Mutating a nanobody against a halobacterial cupin

The target is a cupin domain-containing protein from Halobacteria.

Target sequence: MVNVKSLQKLDGAPHANAFPSEEPKTIRLTLSEGEHVEPHAHPDREIVLYLISGALELQLDGEPYHVDQGDVVHFDGAQEISPVAKTDCTGLLVLAAKREAPNGKDLDNE

The binder is a nanobody, which starts as: QVQLVETGGGLVQPGGSLRLSCTASGFTDDKSSVNWVRQAPGKGLEWLSGIDGLIDAIYYADSVKGRFTISRDNAKNTLYLQMNSLQPDDTAVYFCAKWPRSSSGRYTTVDINGYWGQGTQVTVSS

Predicted complex (target, then binder):
């Protein structure tokens, strides 16, 4: 099954979910200059960020990483994450489920 | 109607561990968060941890970060709180609750008008 969505027409900020019931989670991130997302984690996810426009500083466990338009970033969701907009910016986040560890008794599937 | 049921409370010695469970149908919702809150004797409600329904982001209060772990099993409609290194001041009634996501970006505000379980007592004592 193929679903096509226009990111520009999604409702919601700073996050808009393009395919609400589908994996991998596909999220449009929009932030105005000076805004941030509160520090948070996605323990069972690997994350790809593609910055479509603008610039942001991606703070991961307190370490800043500069991200410009056109950059792609791959990082572990099990960190403390806080994107901070340097300009008005729009990005695409893909949150992929990590492979479950057979011995870990990990019950978090999302 | 959403009905939340907590289990797993009890008496434990200082330094011990407990795992709380909360079950409910319709637990996942991209417009809500699911949360753990406690109320110690004679105290107000204290938010502990939550999972944002839109992006599945996990948040913790500073008072429990590193000791408590929130998790969720969507197939079983169950929310968990693993509590380690318990101390006497963790003694409280523990609630699970579901309420709408804050439009202001504040994820740590208790919403008394949300859906709440009955609570489960945790007592940490020698």
């Amino acid at each position: 099954m193929v679903n096509v969505k226009s990111l520009q027409k999604l409702d919601g900020a700073p996050h808009a979910n393009a395919f609400p019931s589908e994996e991998p989670k596909t999220i449009r991130l929009t932030l105005s200059e000076g805004e941030h997302v509160e520090p948070h984690a996605h323990p069972d996810r690997e994350i790809v960020l593609y910055l479509i426009s603008g610039a942001l500083e991606l703070q991961l466990d307190g370490e800043p990483y500069h991200v410009d338009q056109g950059d792609v970033v791959h990082f572990d969701g099990a960190q403390e994450i806080s994107p901070v907009a340097k300009t008005d910016c729009t990005g695409l986040l893909v949150l992929a489920a990590k492979r479950e560890a057979p011995n870990g008794k990990d019950l978090d599937n999302e | 109607q959403v009905q939340l049921v907590e289990t797993g409370g009890g008496l434990v010695q200082p330094g011990g561990s407990l795992r709380l469970s909360c079950t409910a149908s319709g637990f996942t919702d991209d417009k809500s968060s699911v949360n753990w809150v406690r109320q110690a004797p004679g105290k107000g409600l204290e938010w502990l941890s939550g999972i944002d329904g839109l992006i599945d982001a996990i948040y913790y209060a500073d008072s429990v970060k590193g000791r408590f772990t929130i998790s969720r099993d969507n197939a079983k409609n169950t929310l968990y709180l693993q509590m380690n290194s318990l101390q006497p001041d963790d003694t409280a009634v523990y609630f699970c609750a579901k309420w709408p996501r804050s439009s202001s970006g504040r994820y740590t505000t208790v919403d008394i008008n949300g859906y709440w379980g009955q609570g489960t007592q945790v007592t940490v004592s020698s």

The site on the target combines strand residues, including H15, N17, K25 and I27, with loop residues, chiefly V37 through P43 and E80. The starting nanobody meets it mainly through its CDR2 loop. Numbering runs sequentially along each chain and follows no antibody scheme. However plausible they look, all the structures and binding effects here are computed, not measured.

Each variant mutates the nanobody, building on the best design so far, and is compared with that design.

1. Q: Binder D56 forms salt bridges with target K25 and R45, while binder I58 pairs backbones with target A41 and rests on P43. How should D56R with I58L rank?

A: Far below the starting design in predicted binding, with no reliable pose. Putting a positive charge beside two others is a likely cause, though the mutations are not separated.

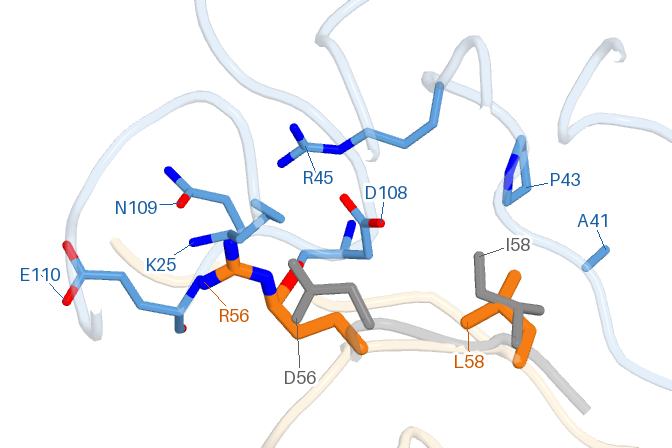
D56R and I58L near target K25, A41, P43 and R45, with old side chains gray, new ones orange and target residues blue. Throughout, dashed lines are the polar contacts of just the one model drawn; the text follows the consensus of the predictions, so the two can differ.

2. Q: Binder L54 leans on target H15, and binder D56 pairs with target K25 and R45. What do L54I and D56I do to recognition?

A: Predicted recognition suffers, and the binder's placement becomes uncertain. Isoleucine cannot form salt bridges, which may be part of the cost.

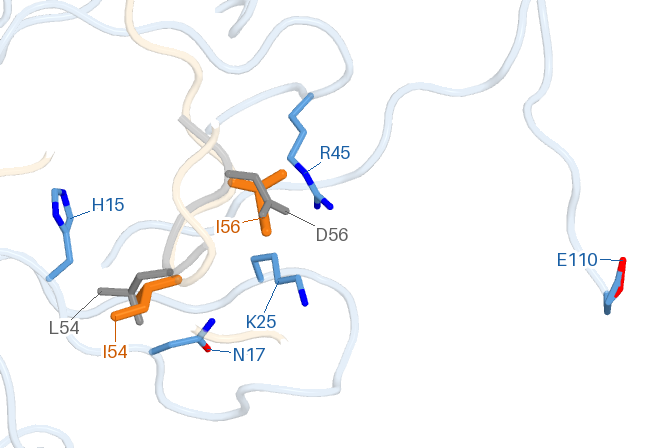
L54I and D56I with target H15, N17, K25 and R45.

3. Q: Binder I55 nestles against target H15, I27 and H42, and binder Y59 against target H40. Is binding better after I55N with Y59W?

A: No, it is predicted to be much worse. No dependable pose emerges to show which mutation is responsible.

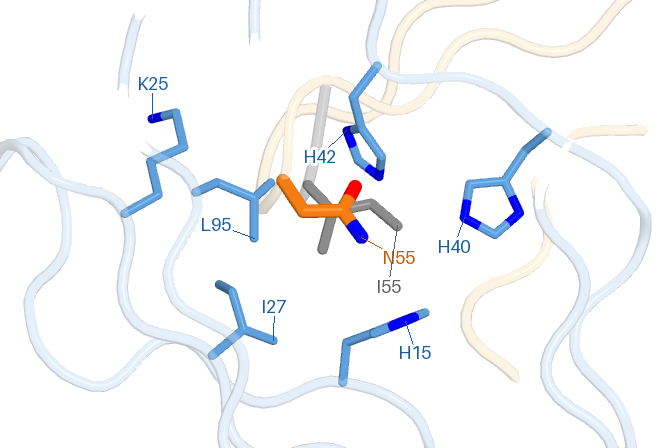
I55N with target H15, I27, H40 and H42.

4. Q: Besides that packing, binder I55 makes a backbone hydrogen bond to target H42. Does I55M count as a gain in binding?

A: No, the prediction is neutral. Methionine keeps the same contacts, suggesting that its flexible chain adapts to the space.

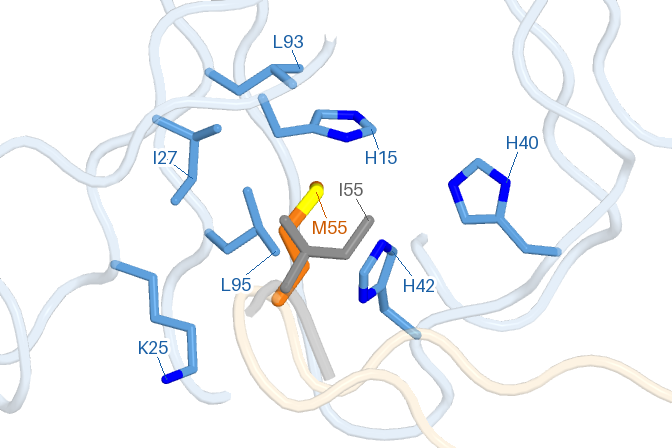
I55M with target H15, I27 and H42.

5. Q: Binder A57 sits against target H40. Would A57F compromise the binder's hold?

A: Yes, severely, in the prediction. No convincing pose forms, perhaps because a ring cannot fit where a methyl group sat.

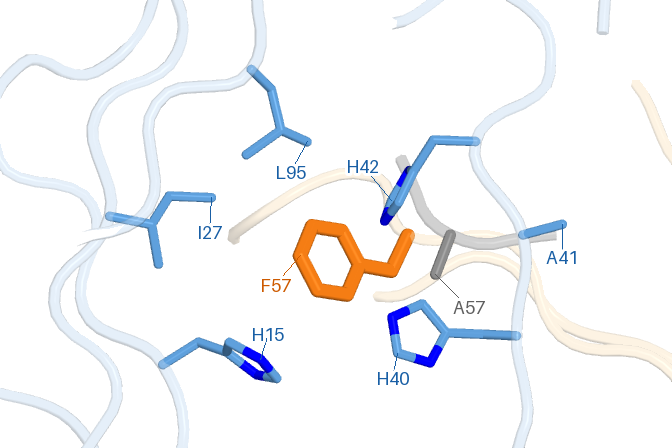
A57F with target H40, A41 and H42.

6. Q: Binder L54 lies against target H15. Where does L54K rank?

A: Below the best design so far in computed binding, with its pose unresolved. The histidine ring may prefer a nonpolar neighbour to a charged one.

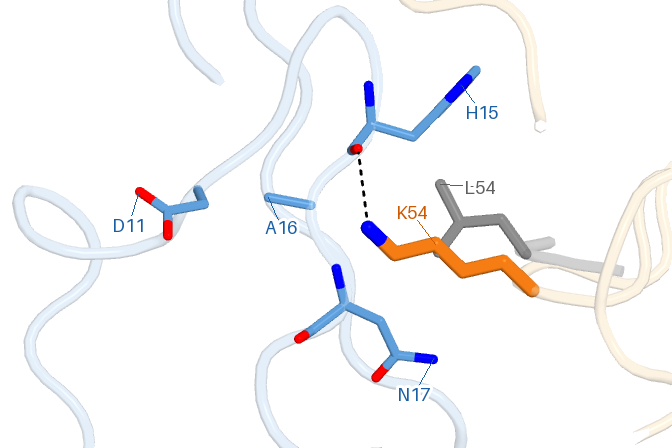
L54K with target D11, H15 and N17.

7. Q: How does D56Y, replacing the binder's partner for target K25 and R45, affect recognition?

A: Recognition is expected to suffer, and no clear pose appears. Tyrosine is bulky and uncharged, so it probably suits this positive patch less than aspartate does.

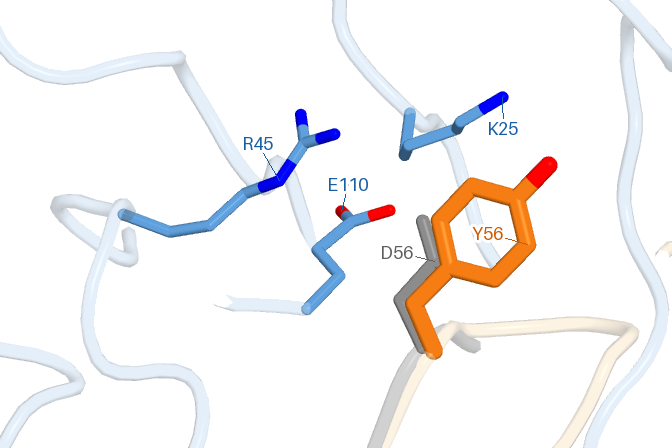
D56Y with target K25 and R45.

8. Q: Is binding better after A57L, at the binder alanine touching target H40?

A: No, modelled binding is far worse, without a trustworthy pose. Leucine has no ring, which points to size as the trouble.

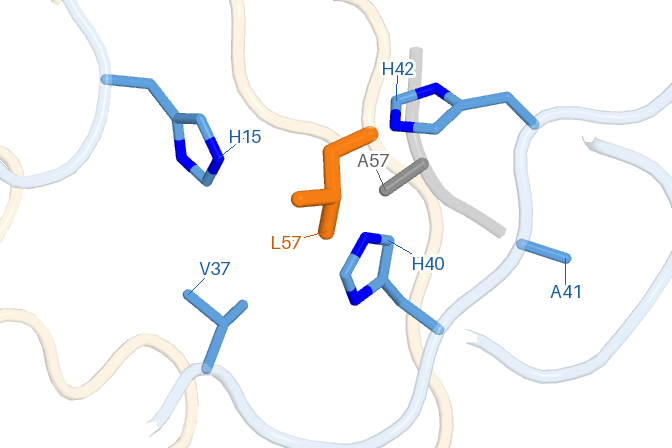
A57L with target V37, H40, A41 and H42.

9. Q: Does A57Y, at that same contact with target H40, gain binding?

A: No, it brings a large predicted loss, and the binder cannot be placed with confidence. A hydroxyl apparently does nothing to offset the bulk.

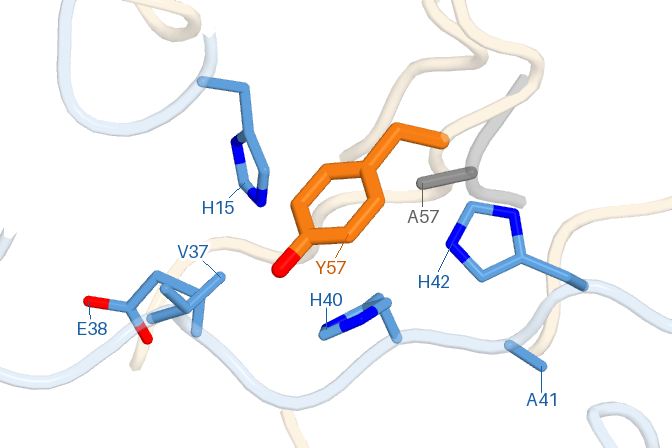
A57Y with target E38, H40, A41 and H42.

10. Q: Binder I55 contacts target H15, I27 and H42. Would I55T loosen the hold?

A: Unlikely; the predicted hold tightens, and I55T is carried forward. Threonine still meets target H15 and I27 but has no steady contact with H42. In CDR3, binder Y107 and T108 gain hydrogen bonds to target H15 and E38, respectively. The smaller side chain may let the nanobody settle differently.

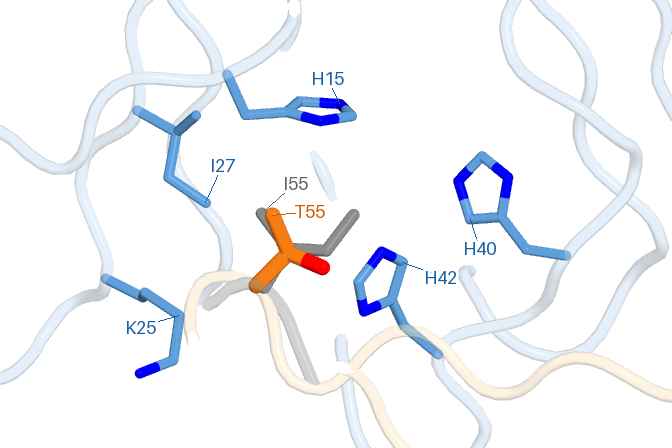
I55T with target H15, I27 and H42.

11. Q: A57G removes the binder methyl group resting on target H40. How does it rank?

A: Above the best design so far in predicted binding, so it stays. Glycine only grazes target H40, A41 and H42, while binder Y59 now reaches target V37. Having no side chain probably eases a tight fit.

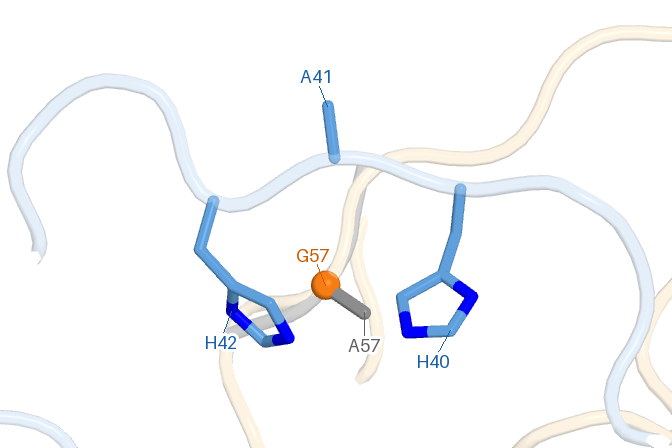
A57G with target H40, A41 and H42.

12. Q: Binder I58 contacts target A41 and P43, and binder S104 just brushes target P14. What happens to recognition with I58S and S104Y?

A: Computed recognition suffers badly. Serine keeps the backbone bond to target A41 but leaves P43, and binder T55 loses a backbone bond to target H42 seen in the comparison structure. The new tyrosine hydrogen-bonds to target D11 and lies against G12 and A13. The lost contacts may outweigh these additions, but neither mutation is tested alone.

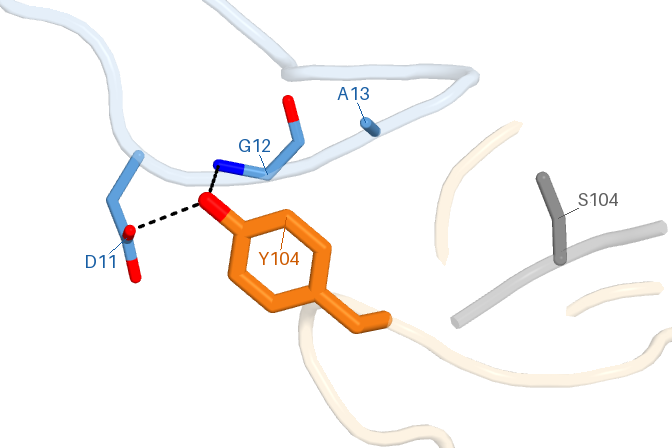
S104Y with target D11, G12 and A13, the old binder overlaid on the new pose.

13. Q: Binder I58 meets target A41 and P43, and binder Y59 covers target V37, E38 and H40. Is binding better with I58Y and Y59W?

A: No, it is predicted to be worse. Both positions keep their contacts, and tryptophan adds target P39. Binder D56 shifts its salt bridge from target K25 to R45 and gains a backbone bond to H42. The larger rings may displace the loop, though the contacts give no clear explanation.

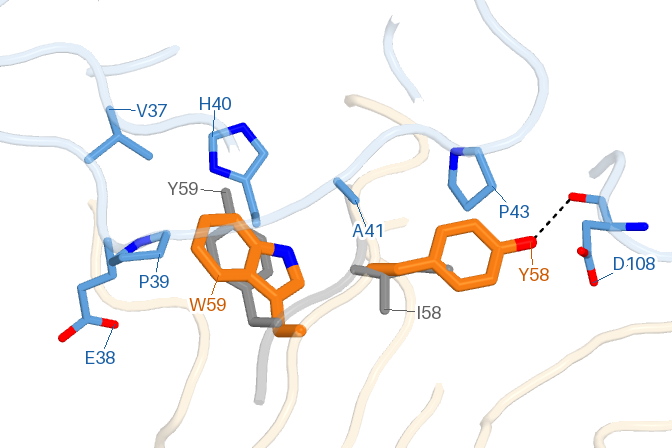
I58Y and Y59W with target V37, E38, P39, H40, A41 and P43.

14. Q: Binder Y107 hardly reaches target E38, which binder T108 both touches and hydrogen-bonds. Is Y107I with T108S a gain?

A: Yes, predicted binding improves, and both are kept. Target E38 now has hydrogen bonds with binder S108 and the I107 backbone, plus packing and a salt bridge with binder R106. Binder Y59 slips off target V37. Fuller engagement of the glutamate plausibly explains the pair's benefit.

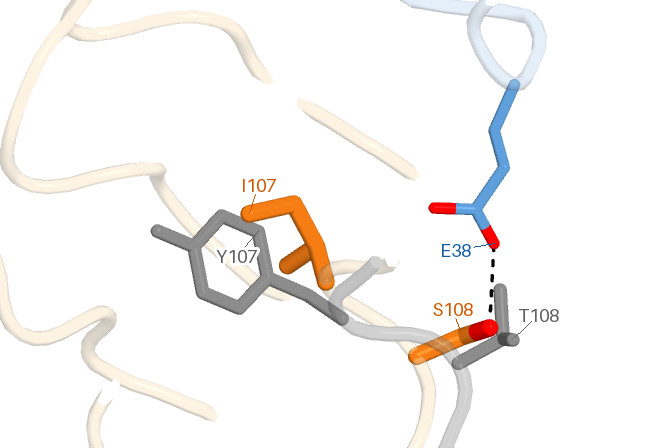
Y107I and T108S with target E38.

15. Q: Binder Y59 now rests on target E38 and H40. Would Y59I weaken the hold?

A: Probably not; the modelled hold is about the same, and tyrosine stays. Isoleucine touches both residues too, suggesting that nonpolar bulk matters more than the ring or hydroxyl.

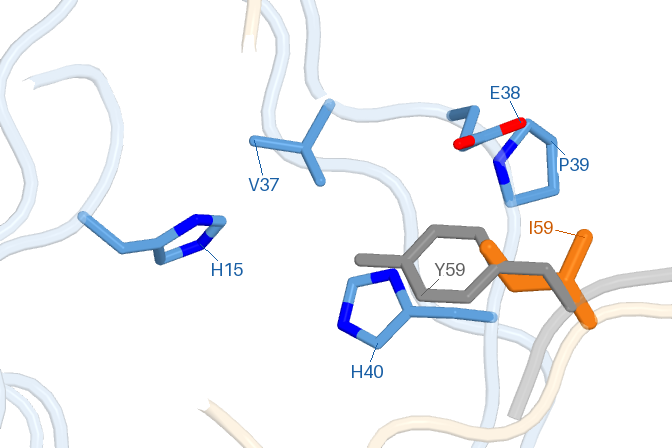
Y59I with target V37, E38 and H40.

16. Q: Binder P100, in CDR3, makes no lasting contact with the target. Where does P100R rank?

A: Above the best design so far in predicted binding, and it is carried forward. Arginine makes no lasting contact either, and binder R101 loses a hydrogen bond to target H15. The contacts do not explain the gain; removing proline might free the loop to change shape.

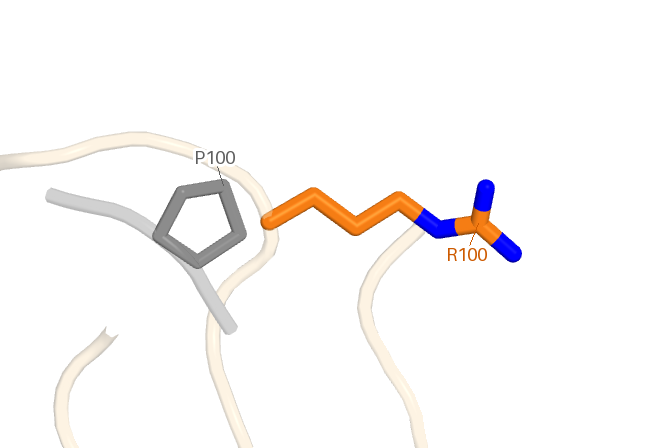
P100R, with no target residue near enough to draw.

17. Q: Binder T55 touches target H15 and I27, and the backbone of binder I107 bonds to target E38. How do T55L and I107Y affect recognition?

A: Predicted recognition falls sharply. Those contacts survive, and leucine adds packing and a backbone bond to target H42, so the contacts leave this loss unexplained.

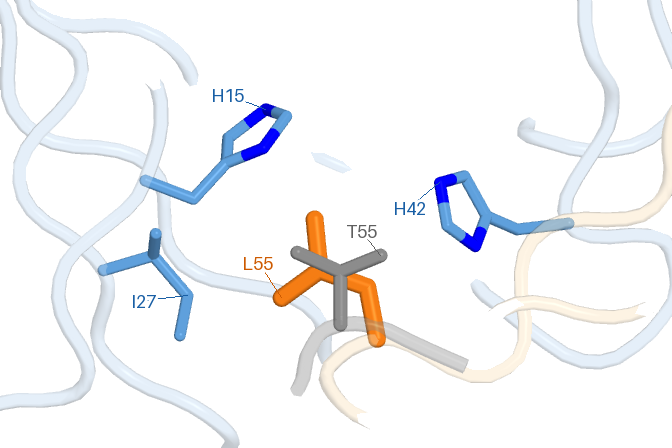
T55L with target H15, I27 and H42.

18. Q: In the best design so far, binder Y59 lies across target V37, E38 and H40. Is binding better after Y59N?

A: No, computed binding is far worse. Asparagine trades that packing for a hydrogen bond to the backbone of target P39. Since isoleucine is tolerated, lost nonpolar surface is the likely reason.

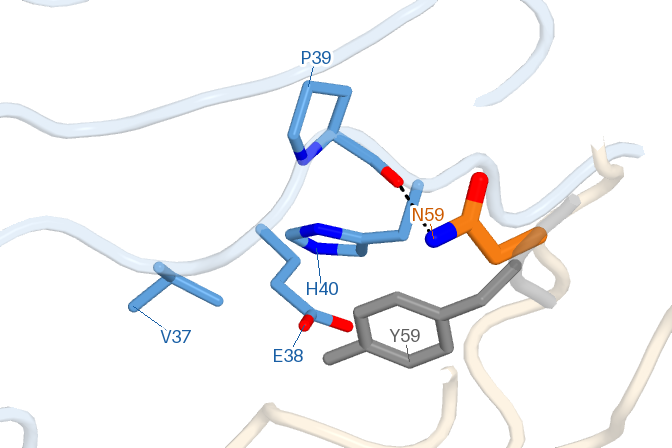
Y59N with target V37, E38, P39 and H40.

19. Q: Binder G57 skims target H40, A41 and H42. Should G57M count as a gain?

A: No, predicted binding drops steeply, with no reliable pose. Even a flexible side chain seems too large for this gap.

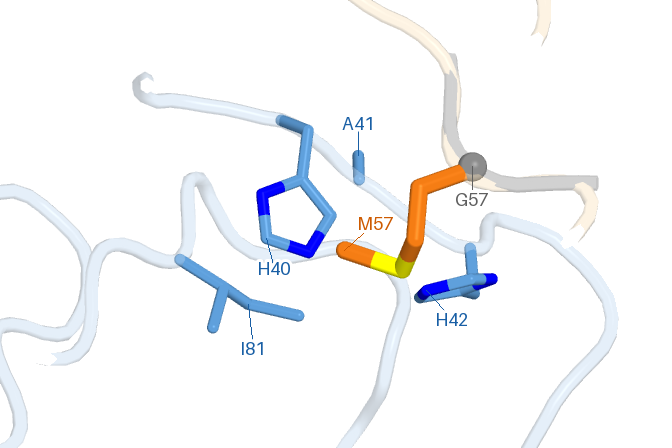
G57M with target H40, A41 and H42, the variant overlaid on the earlier design's pose.

The best design overall comes from variant 16 and carries I55T, A57G, P100R, Y107I and T108S. Its predicted binding is far better than that of the starting design, and its interface is modelled with confidence.

Final sequence: QVQLVETGGGLVQPGGSLRLSCTASGFTDDKSSVNWVRQAPGKGLEWLSGIDGLTDGIYYADSVKGRFTISRDNAKNTLYLQMNSLQPDDTAVYFCAKWRRSSSGRISTVDINGYWGQGTQVTVSS

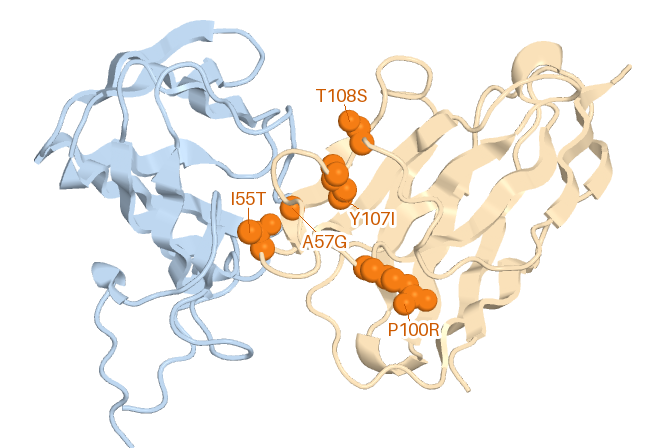
The final complex, with the target pale blue, the binder pale orange and mutated side chains as orange spheres.

So what does this target want? In the binder's CDR2, the predictions favor leucine at 54 against target H15 and N17, a compact threonine at 55 against target H15 and I27, and a negative charge at 56 for target K25. They favor glycine at 57, isoleucine at 58, which pairs backbones with target A41 and covers P43, and a sizeable, mostly nonpolar side chain at 59 over target E38 and H40.

In CDR3, they favor I107 and S108 together, hydrogen-bonded to target E38, and arginine over proline at 100. Binder S104 also bonds to target H15, and framework K65 forms a salt bridge with target E80, though neither is tested alone.

Above all, the predictions argue against bulk at binder position 57. They also disfavor giving up the acid at 56, putting lysine at 54, and exchanging the packing at 59 for a small polar side chain.